# Nanobody contacts on a ricin B lectin domain-containing protein

The nanobody covered a patch of helix, strands and adjoining loops on its target, a ricin B lectin domain-containing protein from Pseudomonadota. All structures and binding effects described here came from computation rather than experiment.

Target sequence: MKNLTAVICLTLAVILGNVGHSHALQKRVVEIYLTNQLDDERGFCVDIKGHKTRAKIDRGLQAHTCYSYQGSISVDQGFDATELTKNKFFLPAFDVCMEAASSNGPTNLRLSPCRDEKLQGFEFQKAGTITPTRNRGLCLTVAGGNSRKGGGGSPVHLMRNLSLQPCGDSLSHLQRWATRDAN

Starting nanobody: QVQLQESGGGLVQAGGSLRLSCAASGNIDDIYAMGWYRQAPGKEREFVASIVYVIGPLYADSVKGRFTISRDNAKNTVYLQMNSLKPEDTAVYYCAVALSSRADDAKDYDYWGQGTQVTVSS

Here is the predicted structure of the unmutated complex.
């Protein structure tokens, strides 16, 4: 399976006679997962609230059990890998960027059309923290405590609140992230 | 302070292969990304490929599928395997290192190698 996927990507790249139509072959998509699995072996990913293609961008983001365990990345958990190098957390399936609701505080996250907006800037630090460029004292944080059960899945999917909270050693198990491609 | 040592350039016929290496030494614990840029005579320096620590490999469209970047962490070395080489790949290839959490374009890279010539003949 992995070899077939690579061959398909190579074939599309080799046949680039029509450069103006290069959308699908260029976008490497990754999930952003918490390195601590917490209470589920699937682990938790940054996720648009709602369900896959029916995700509700006006409801914002959450931590949700990852879908890559099933062999592919769900569109509501898929981030453009290239845009991460530009400090943009872009979900191409929904054409939106992660945005801090405020530069102050602890604060919430929202989803907005991607633009040159400082509140849409986030640094993915080498240590695994994700920090707003406007306030590097805040870290992307999964809520502690018990997970909520979702409406489906086998086993049922779990969800937790996601927000920007002060960075801290005592919270490192809720504030350290990584990326991965589909299996 | 990071020192970069490039190797593996040379002359090759079209359709051939070369493998470039870039070894990093010095204060290497803060390296965020390592990558390759190239510059042909009379042209601006252009991105080829990079490995960004938290993201993995990234490629320019012009080399995707033909070039593979990889990293040996034990040796602090990145490799660029260049297959199916074309005359338009002829350039000086530069290794670069970024220490910041941004690795978008050339100005984000803090240290550069001396360059190694790759020449692809018809």

Numbering is sequential along each chain and follows no antibody scheme. At the start, CDR1 lay against target Lys126, CDR2 reached from that residue to the helix bearing target Thr85, and CDR3 met the end of the helix and target Glu123. Each round was built on, and compared with, the current lead, the best design up to that point.

## CDR1 and CDR2 around the target's Lys126 loop

In round 1, Y32M was predicted to strengthen binding greatly. Binder Tyr32 had hydrogen-bonded to the backbone of target Phe124 and rested on Lys126, whereas methionine lay against target Gln125 and Lys126. Among other shifts, binder Tyr53 gained a hydrogen bond to the backbone of target Lys126, while binder Asp29 lost its bond to that residue. The slimmer, flexible side chain may have let the neighboring loops settle better. This variant became the current lead.

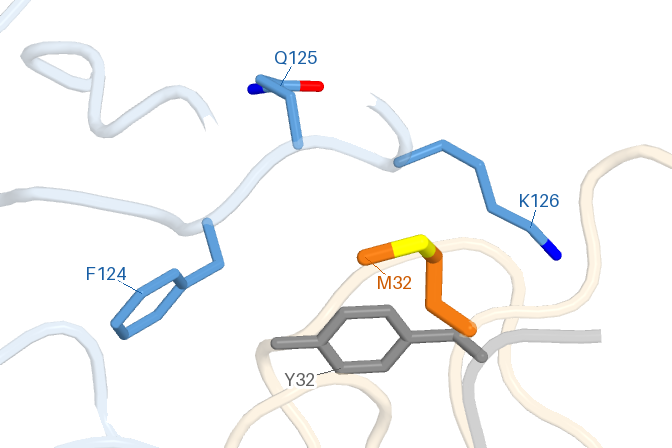
Y32M beside target Phe124, Gln125 and Lys126, with the old side chain gray, the new one orange and target residues blue. Dashes in these pictures mark polar contacts in a single prediction; the text goes by what most predictions agree on, which may be fewer bonds.

Round 2 combined I31V, Y53S, P57D and L58I, and predicted binding was reduced. Serine lost the hold of binder Tyr53 on target Lys126, and position 57 lost its backbone hydrogen bond to target Arg28. Binder Val31 and Ile58 preserved their predecessors' contacts. Removal of the aromatic ring was a plausible cause, though not isolated, and the set was dropped.

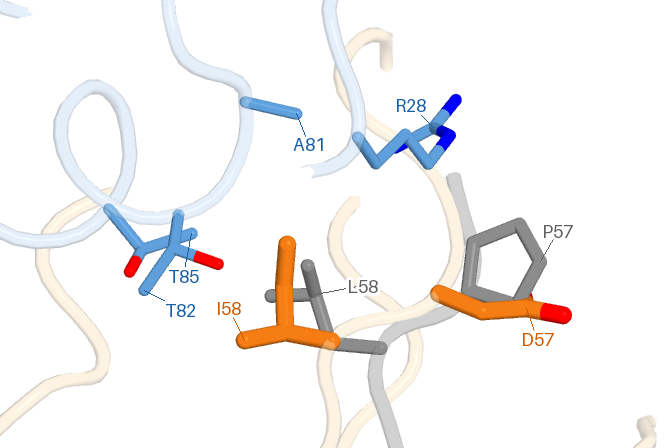
L58I and P57D with target Arg28, Ala81, Thr82 and Thr85.

V54H and D104G, in round 3, were predicted to improve binding. Binder Val54 had touched target Phe124 and Ala178. Histidine kept the Phe124 contact and backbone bonding to target Thr179, and added hydrogen bonds to the backbones of target Gln125, Lys126 and Gly128. Its ring can both pack and hydrogen-bond, which probably suited this loop. In CDR3, Gly104 exchanged the aspartate's contact with target Lys86 for a backbone bond to target Thr85. Both replacements were carried forward, with their separate contributions unresolved.

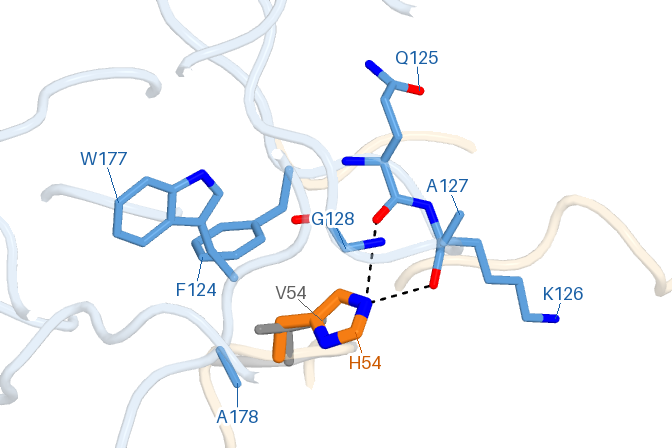
V54H among target residues Phe124 to Gly128, Trp177 and Ala178.

The round 4 set, M32N, H54S, L58S and S100H, was computed to be unfavorable. Binder Ser54 made none of histidine's bonds to the loop, and Ser58 only grazed the helix where leucine had covered target Ala81, Thr82 and Thr85. Binder Asn32 bonded to the backbone of target Phe124 but packed less extensively than methionine, and position 100 remained peripheral. Any of the losses could have contributed, and the current lead stood.

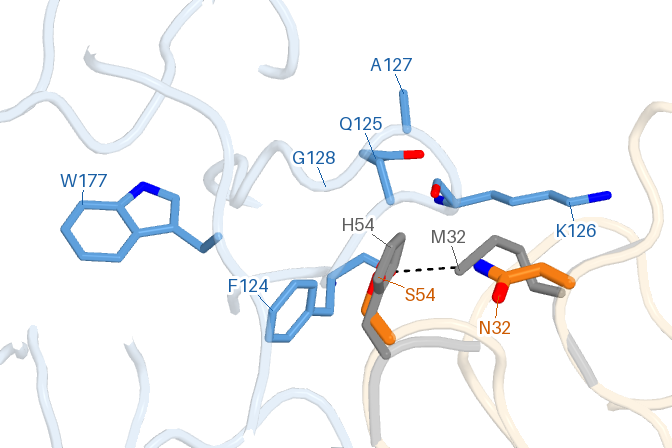
H54S and M32N with target residues Phe124 to Gly128 and Trp177.

## CDR3 and CDR2 along the helix and neighboring strand

With S100T and G104L in round 5, predicted binding was essentially unchanged. Binder Thr100, like serine, scarcely reached target Glu123. Leu104 gave up the backbone bond to target Thr85, and some contacts elsewhere disappeared, but binder Arg102 gained a salt bridge to target Glu123 that may have compensated. Neither replacement was kept.

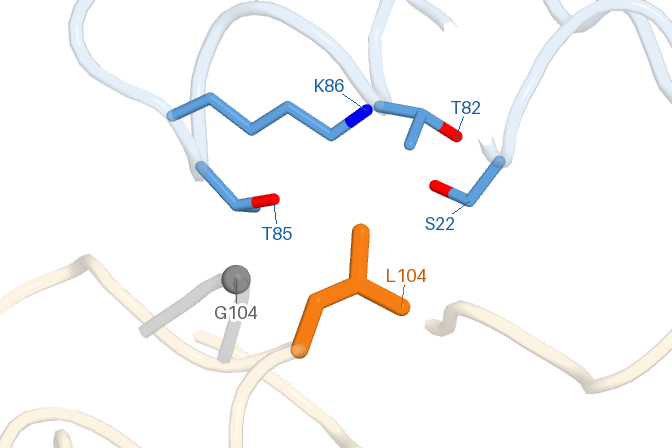
G104L with target Ser22, Thr82, Thr85 and Lys86.

Round 6 paired L58P with S101D and was predicted to impair binding severely. No reliable bound arrangement emerged, so only the former contacts offered clues. Proline would remove leucine's packing on the target helix and constrain the CDR2 backbone. Aspartate would put a negative charge near target Glu123, where binder Ser101 had bonded to the backbone of target Phe124. The pair was discarded.

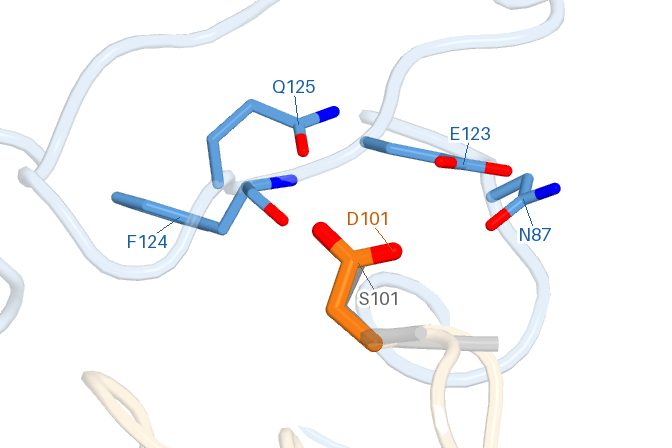
S101D laid onto the earlier design's pose, with target Asn87, Glu123, Phe124 and Gln125.

K107E, in round 7, left predicted binding about the same. Neither lysine nor glutamate made a lasting contact with the target from this CDR3 position, and the current lead kept its lysine.

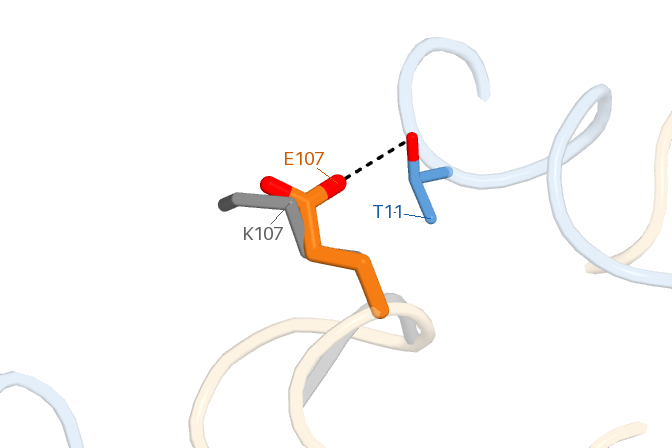
K107E with target Thr11, the old binder laid onto the new pose.

In round 8, M32Y, H54P, P57G and G104Y were predicted to diminish binding sharply. The variant could not be placed with confidence and was set aside. It reversed the favorable replacement at binder position 32, and proline could not supply the side-chain bonds of His54. Tyrosine may also have crowded target Thr85, although no single cause could be assigned.

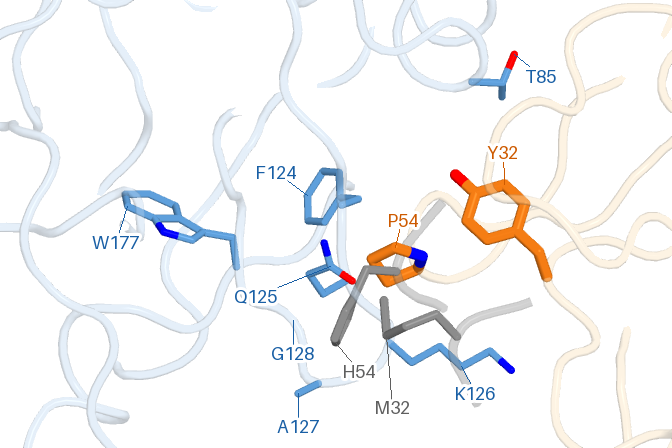
H54P and M32Y with target Thr85, Phe124 to Gly128 and Trp177.

Round 9 tested P57T alone, which was computed to be roughly neutral. Proline and threonine each just brushed target Arg28, suggesting that the binder did not depend on proline's rigidity here. The replacement was not adopted.

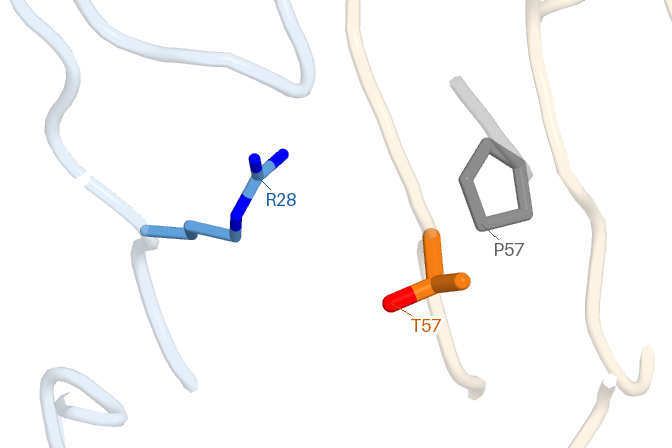
P57T beside target Arg28.

Y53E, I55W, S101M and R102N, in round 10, were predicted to weaken binding greatly. The model gave no dependable pose, and the current lead was retained. Binder Ile55 had nestled among target Ala81, Leu84, Thr85 and Phe124, a space perhaps too tight for tryptophan. The other replacements altered side chains that had rested on target Lys126, Phe124 and Asn87, so several parts of the interface were disturbed at once.

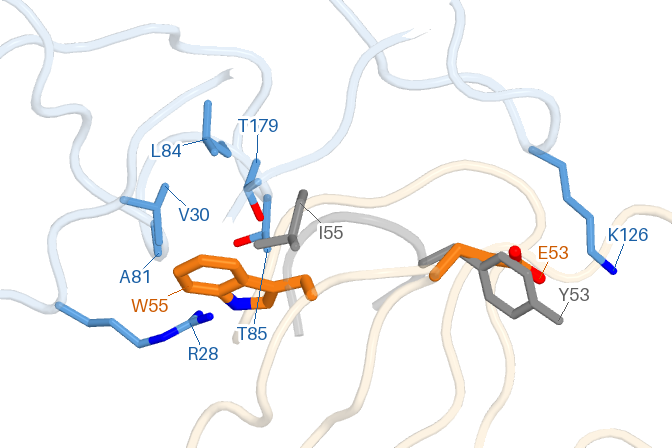
I55W and Y53E laid onto the earlier design's pose, with target residues including Ala81, Leu84, Thr85 and Lys126.

## The flanks of target Lys126 and Thr85

Round 11 introduced I28T, I31D, P57T and A103T, which together were predicted to boost binding. Binder Thr28 made no stable contact, and position 31 lost its backbone bond to target Lys126. That lysine instead formed a salt bridge with binder Asp29, replacing a backbone bond, and bonded to the backbone of binder Asp30. Binder Tyr53 gained contact with target Gln125, while binder Met32 lost its packing on that residue and the lysine. Positions 57 and 103 behaved as before. A more acidic CDR1 may have accommodated the lysine's positive charge better, but the gain belonged to the set, and all four entered the current lead.

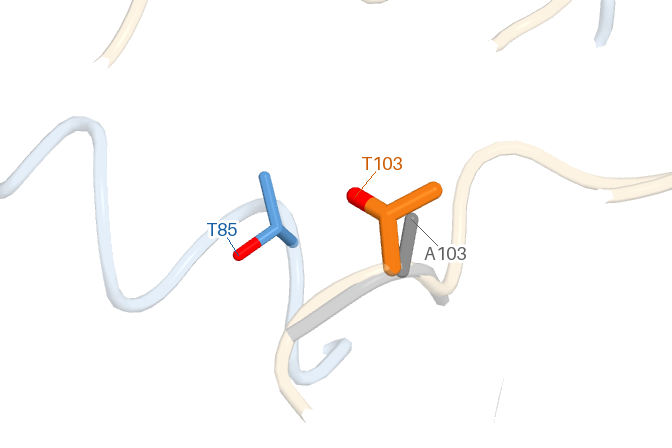
A103T beside target Thr85.

For D31G, Y53F, T57P and S101R in round 12, predicted binding was greatly reduced. No trustworthy pose was obtained, and the set was rejected. Arginine may have been too large for the place of binder Ser101 against target Phe124, though losing the Tyr53 hydroxyl or the Asp31 charge could also have mattered. Proline at position 57 seemed a less likely cause, given round 9.

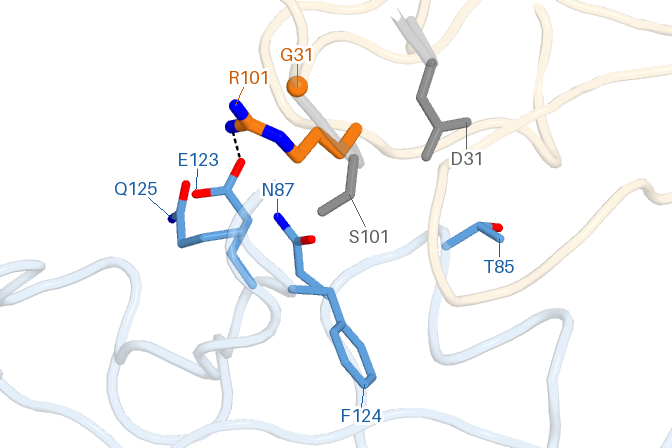
S101R and D31G with target Thr85, Asn87, Glu123, Phe124 and Gln125.

Y53V, the sole replacement in round 13, was computed to be highly unfavorable. Binder Tyr53 had lain against target Gln125 and Lys126, and the valine variant had no well-defined placement. A short, branched side chain probably could not span the surface covered by the ring. Tyrosine stayed.

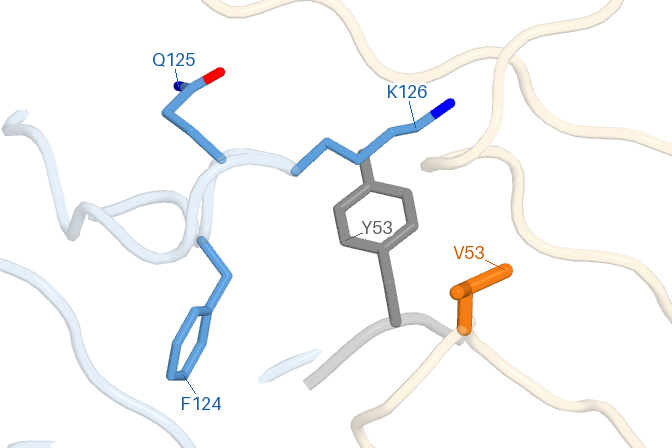
Y53V laid onto the earlier design's pose, with target Phe124, Gln125 and Lys126.

## The far end of CDR3

In round 14, Y109W made little difference to predicted binding. Neither aromatic side chain engaged the target steadily, although the backbone bond from binder Asp30 to target Lys126 was lost. The current lead was unchanged.

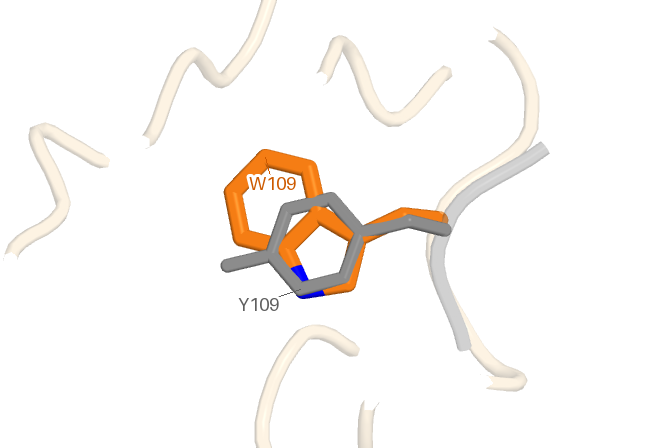
Y109W, with no target residue close enough to be drawn.

Round 15 applied K107E to the current lead, where it was predicted to impair binding severely. Binder Lys107 had no persistent contact, but with glutamate the pose shifted, bringing it into slight contact with target His51 and Lys52. Binder His54 lost its bonds to the backbones of target Gln125 and Gly128. The contacts did not explain why a replacement that was neutral in round 7 had this effect here, and it was not kept.

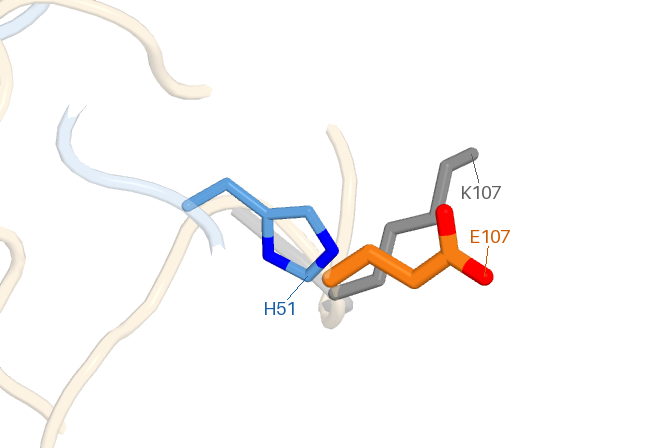
K107E with target His51, the old binder laid onto the new pose.

## The whole interface

The best design came from round 11 and carried I28T, I31D, Y32M, V54H, P57T, A103T and D104G. Its predicted binding was greatly improved over the start, and its interface was modelled with confidence.

Final nanobody: QVQLQESGGGLVQAGGSLRLSCAASGNTDDDMAMGWYRQAPGKEREFVASIVYHIGTLYADSVKGRFTISRDNAKNTVYLQMNSLKPEDTAVYYCAVALSSRTGDAKDYDYWGQGTQVTVSS

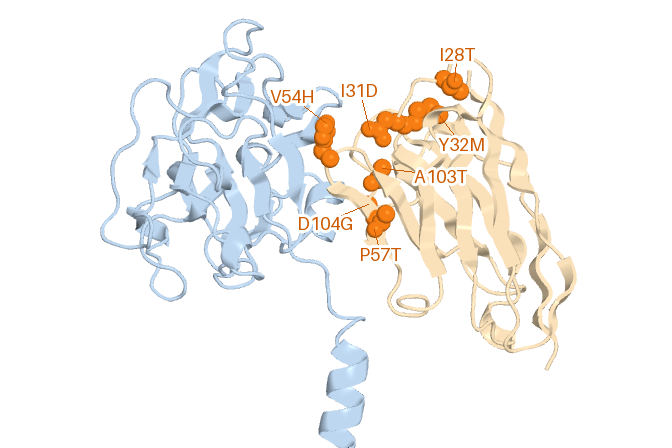
The final complex, with the target pale blue, the binder pale orange and side chains that differ from the start as orange spheres.

The predictions favored a binder that surrounded the target's Lys126 loop, with tyrosine at position 53 for packing, histidine at 54 for hydrogen bonds to the backbone, and an acidic CDR1 beside the lysine. Methionine was preferred to tyrosine at 32, although its direct contacts later receded. The target helix was covered by the medium-sized aliphatic side chains of binder Ile55 and Leu58, with backbone bonds from positions 103 and 104, while a small serine at 101 fitted against target Phe124.

The predictions argued against shortening binder Tyr53 and, on the evidence of combined replacements only, against serine or proline at 54 or 58, tryptophan at 55, and large or charged residues at 101. Positions 57 and 109 tolerated the single replacements tried. Charge reversal at 107 was a risk that depended on the rest of the sequence, even though that residue lay outside the interface.